The target is a GNAT family N-acetyltransferase from Bacillaceae, possibly a single domain of the protein, and the binder is an antibody Fv.

Target sequence: MNFWEREGFTISTEKQYLNLEVIHAFLSGDSYWARGISLDTVKKSIEKSSICFGLYEGNPVKEDAKQVGFARVISDFVRFAWIMDVFVLPEYRGLGLSKWMMETLTEESDLKNVKKMMLCTFDAHRLYEQYGFQSIDDPEIFMQRKK

Starting design: VH: EVQLVQSGPELKKPGASVKVSCKASGYTFISYAMNWVRQAPGQGLEWMGWIIVYVDEPTYADDFKGRFVFSLDTSVSTAYLQISSLKAEDTAVYYCERNTSDGNWGQGTLVTVSS VL: DIQVTQSPSSLSASVGDRVTITCITSTDRDVLTNWYQQKPGKVPKLLISGAKNLQPGVPSRFSGSGSGTDFTLTISSLQPEDVATYYCLQDNDVVFTFGQGTKVEIK

The heavy chain mainly faces target loop residues F122 and D123 and the helix carrying H125, R126 and E129. The light chain also meets R126, and covers target E7 and the stretch from R93 to K99. Numbering is sequential along each chain, not by an antibody scheme.

Every structure and binding effect here is computed, not measured. Each round mutates the reference, the best design so far, and is compared with it.

## Round 1: Heavy 52

Q: Heavy I52, in CDR-H2, rests against target D123. What does heavy I52Y do?

A: It is predicted to be very harmful. The model finds no reliable arrangement for the complex, so there are no new contacts to inspect. A rigid ring may be hard to accommodate beside D123.

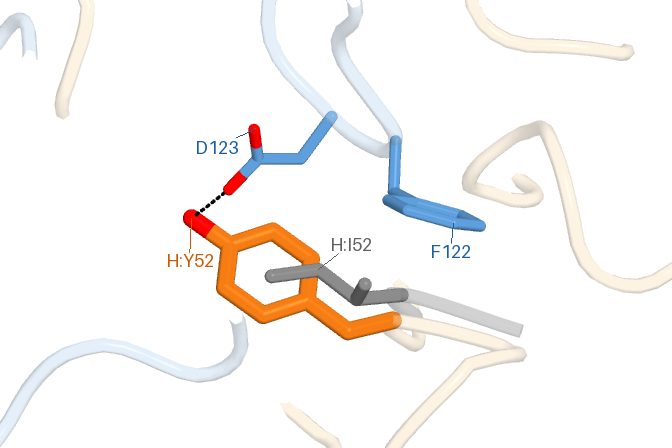
Heavy I52Y near target F122 and D123, with the old side chain gray, the new one orange and target residues blue. Throughout, dashed lines are the polar contacts of just the one model drawn; some don't hold up in repeat predictions, and the text doesn't count them.

## Round 2: Heavy 52 and 101

Q: Heavy I52 touches target D123, while heavy S101, in CDR-H3, hydrogen-bonds to target E129 through both backbone and side chain. How does heavy I52R/S101N fare?

A: The variant is more likely to bind, by the model, and becomes the reference. R52 keeps the D123 contact and adds a salt bridge. N101 retains the backbone bond to E129 but trades the other for one to target R126. Heavy A33 also gains contact with D123, and heavy Y54 with target Y32. Pairing opposite charges plausibly helps, though neither mutation can be credited alone.

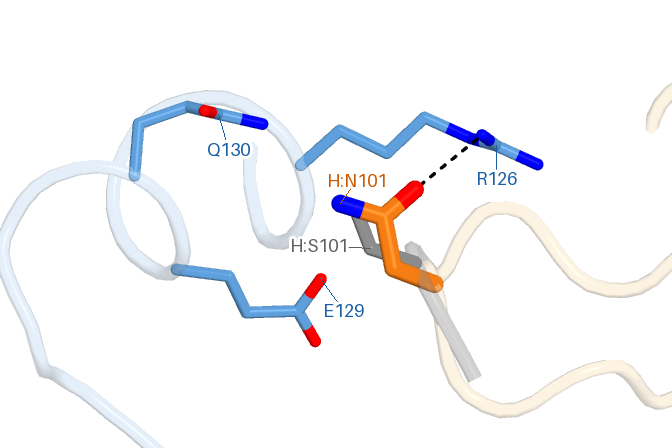
Heavy S101N with target R126, E129 and Q130.

## Round 3: Alanines at heavy 52 and 101

Q: Heavy R52 pairs with target D123, and heavy N101 bonds to target R126 and E129. What follows from heavy R52A/N101A?

A: The pair is predicted to be harmful. A52 hardly reaches D123, and A101 keeps only the backbone bond to E129. At least one of the removed side chains probably contributes.

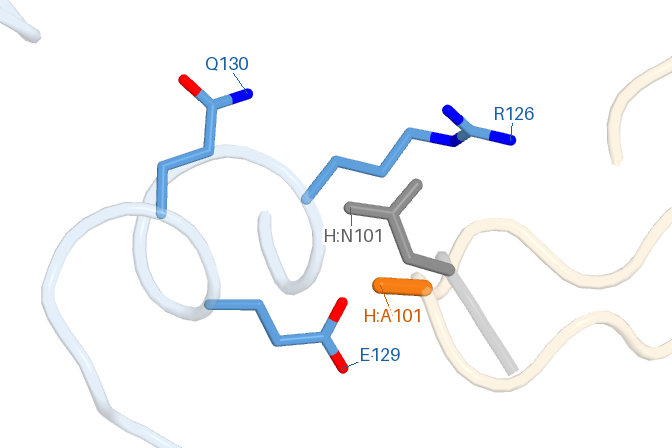
Heavy N101A beside target R126, E129 and Q130.

## Round 4: Arginine at heavy 54

Q: Heavy Y54, in CDR-H2, lies against target Y32 and F122. What about heavy Y54R?

A: By the model, this design is less likely to bind. R54 touches F122 but loses target Y32, and the backbone hydrogen bond from heavy S31 to target H125 disappears. A flexible, charged side chain seems a poorer partner for two aromatic rings.

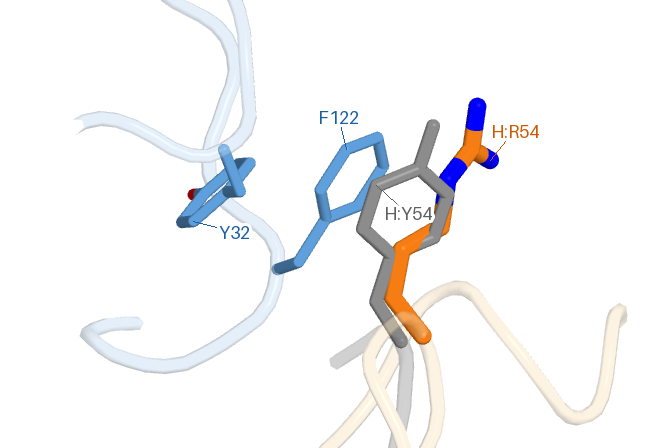
Heavy Y54R with target Y32 and F122.

## Round 5: Heavy 32

Q: The heavy chain's own Y32, in CDR-H1, leans on target H125 and hydrogen-bonds to target S135. Does heavy Y32F change anything?

A: It is predicted to be harmless but offers no gain, so the reference stands. F32 keeps the H125 contact without the S135 bond, suggesting that the hydroxyl adds little.

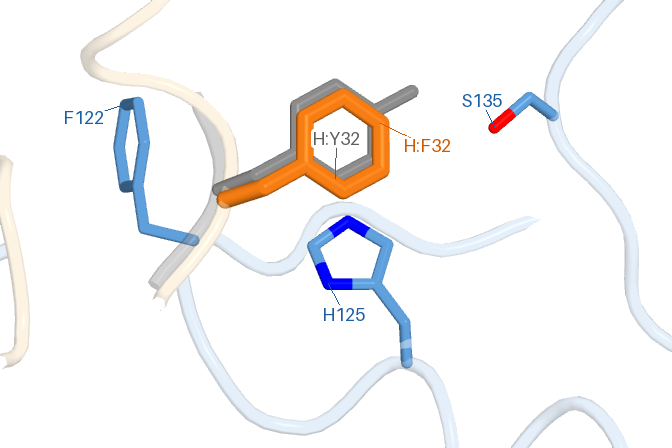
Heavy Y32F near target F122, H125 and S135.

## Round 6: Glutamine at heavy 54

Q: Heavy Y54Q puts a neutral amide where tyrosine meets target Y32 and F122. What should we expect?

A: The mutation is predicted to be harmful. Like arginine, Q54 keeps F122 and loses target Y32. That shared loss points to missing ring contact, more than charge, as the likely cause.

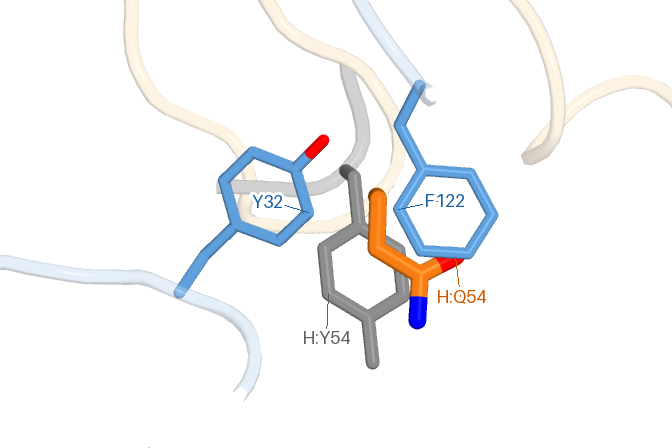
Heavy Y54Q beside target Y32 and F122.

## Round 7: Heavy 54 and light 96

Q: Heavy Y54 contacts target Y32 and F122, and light F96, in CDR-L3, sits against target R126. How does heavy Y54W/light F96Y compare?

A: It is less likely to bind, by the model. W54 keeps both aromatic partners, but Y96 only grazes R126, and light L32 loses target K99. The light-chain losses may be responsible, although tryptophan's bulk cannot be ruled out.

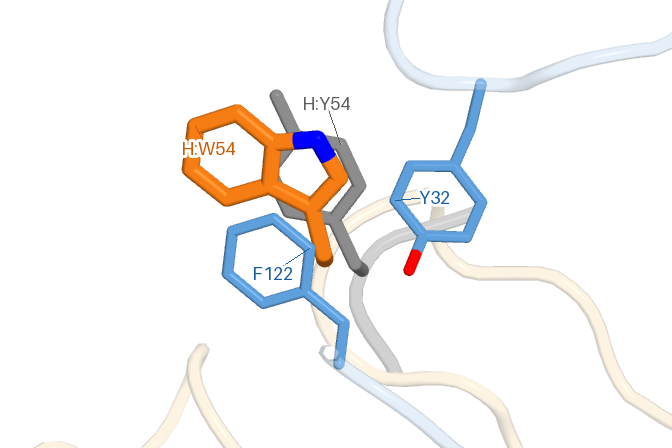
Heavy Y54W with target Y32 and F122.

## Round 8: Heavy 31

Q: Heavy S31, in CDR-H1, hydrogen-bonds to target H125 through its backbone. What happens with heavy S31Q?

A: The change is predicted to be harmful. Q31 reaches target F122 and light D30 gains contact with target K99, but the H125 bond is gone. Fitting the longer side chain may displace the backbone.

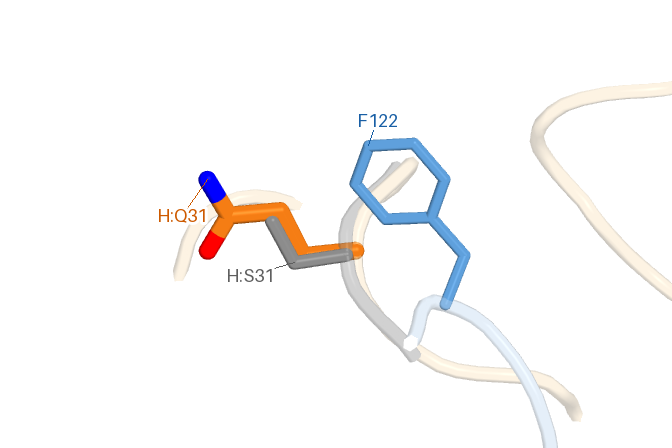
Heavy S31Q near target F122.

## Round 9: Heavy 31 and 35

Q: Heavy S31 bonds to target H125, while heavy N35 only brushes target R126. What is the effect of heavy S31A/N35H?

A: The design is far less likely to bind, by the model, and cannot be placed with confidence. Position 35 usually faces the heavy–light junction, where histidine might crowd its neighbours, but the two mutations cannot be separated here.

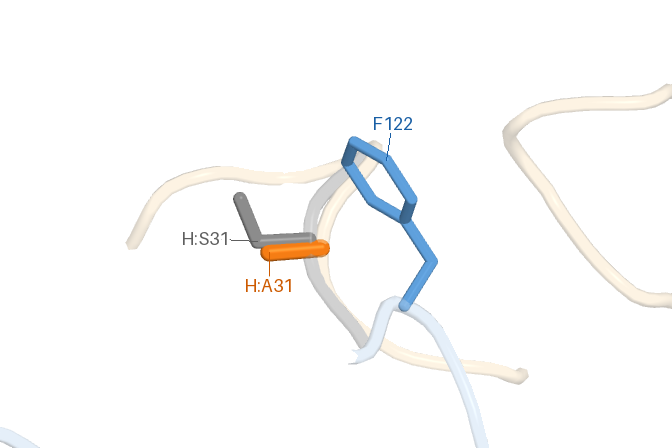
Heavy S31A beside target F122.

## Round 10: Heavy 55 and 98

Q: Heavy V55 touches target Y32, and heavy R98, at the base of CDR-H3, scarcely meets target R126. What does heavy V55K/R98D bring?

A: Together they are predicted to be very harmful, and no dependable complex emerges. Either adding charge at a hydrophobic contact or reversing it at the loop base could be the cause.

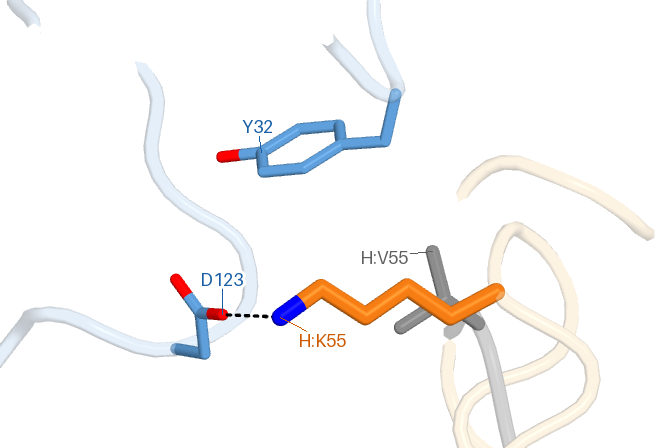
Heavy V55K with target Y32 and D123.

## Round 11: Heavy 101

Q: Heavy N101 hydrogen-bonds to target R126 and, through its backbone, to target E129. How does heavy N101W fare?

A: It is predicted to be helpful and is carried into the new reference. W101 lies against R126, bonds to that residue's backbone and keeps the E129 bond. Light D91 gains a salt bridge to target K99, light D93 settles against K99, and heavy D102 no longer sits near the like-charged E129. Two hydrogen bonds go: heavy A33 to target F122, and light Y36 to R126. A broad indole ring suits arginine and probably helps, though the wider rearrangement may matter too.

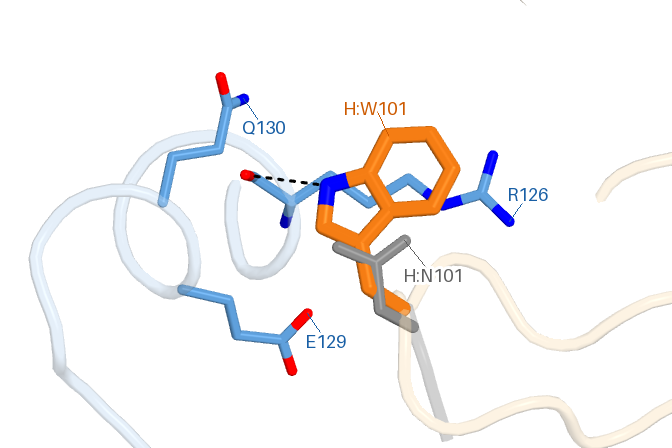
Heavy N101W with target R126, E129 and Q130.

## Round 12: Light 93

Q: Light D93, in CDR-L3, rests on target K99 and forms a salt bridge with it. What about light D93P?

A: By the model, the variant is much less likely to bind, with no trustworthy placement. Proline removes the charge and constrains the backbone, and either could disrupt this loop's fit.

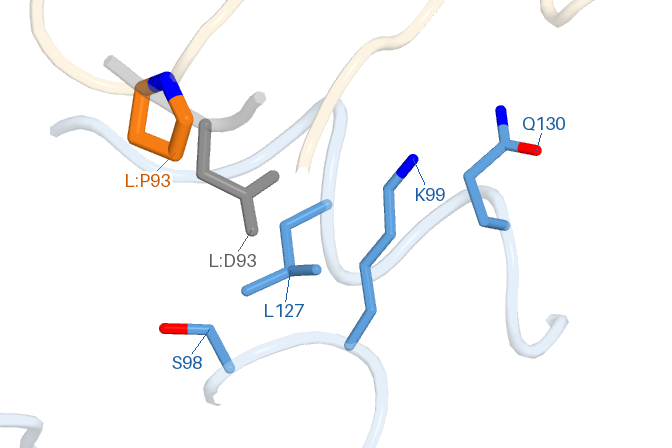
Light D93P near target S98, K99, L127 and Q130.

## Round 13: Light 30 and 92

Q: Light D30, in CDR-L1, skims target G96 and K99, while light N92 sits against target G94. What follows from light D30T/N92R?

A: The combination is predicted to be very harmful and leaves the complex's geometry uncertain. Extra net positive charge near K99 may be unfavorable, or arginine may not fit against G94. Neither mutation is tested alone.

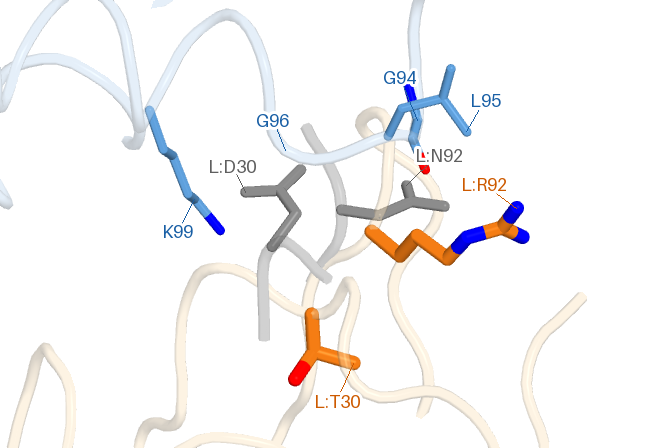
Light D30T/N92R laid onto the reference's pose, with target G94, L95, G96 and K99.

## Round 14: Heavy 98

Q: Heavy R98 makes only glancing contact with target R126. What does heavy R98D do by itself?

A: It makes the design far less likely to bind, by the model, again without a reliable complex. Target contacts do not explain this; R98 may instead support the shape of CDR-H3. R98D could thus account for round 10, leaving the effect of heavy V55K unknown.

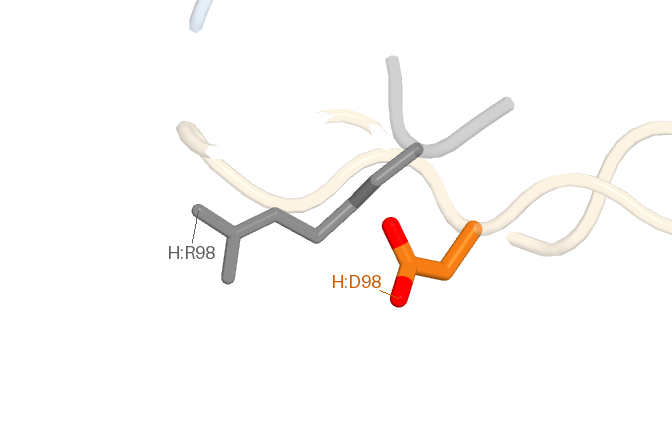
Heavy R98D, with no target residue close enough to be drawn.

## What this target wants

The best design comes from round 11. It carries heavy I52R/S101W relative to the start and is more likely to bind, by the model, with a confidently predicted interface.

Final design: VH: EVQLVQSGPELKKPGASVKVSCKASGYTFISYAMNWVRQAPGQGLEWMGWIRVYVDEPTYADDFKGRFVFSLDTSVSTAYLQISSLKAEDTAVYYCERNTWDGNWGQGTLVTVSS VL: DIQVTQSPSSLSASVGDRVTITCITSTDRDVLTNWYQQKPGKVPKLLISGAKNLQPGVPSRFSGSGSGTDFTLTISSLQPEDVATYYCLQDNDVVFTFGQGTKVEIK

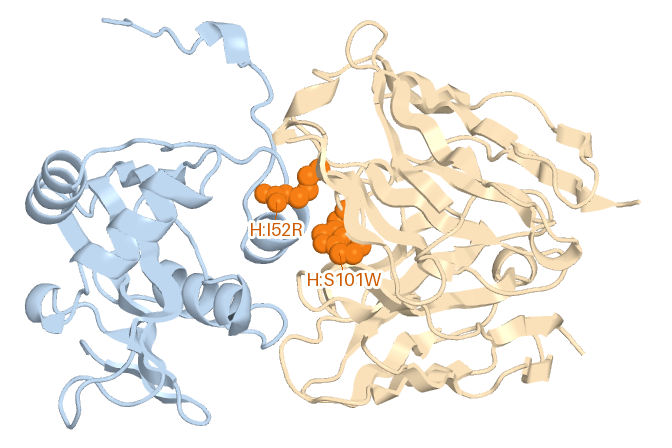
The final complex, with the target pale blue, the binder pale orange and the side chains changed by heavy I52R/S101W as orange spheres.

The predictions favor surrounding target R126 with an acid at heavy 97, hydrogen bonds from heavy 99 and 100, tryptophan at heavy 101 and phenylalanine at light 96. They also favor complementary charges: acids at light 91 and 93 for target K99, and arginine at heavy 52 for target D123, although that arginine is never tested alone. Tyrosine at heavy 54 suits target Y32 and F122, serine at heavy 31 preserves the bond to target H125, and heavy 32 accepts tyrosine or phenylalanine.

The predictions argue against tyrosine at heavy 52, long polar side chains at heavy 54 or 31, proline at light 93 and, more tentatively, added positive charge near target K99. They also favor keeping heavy R98, even though it hardly meets the target.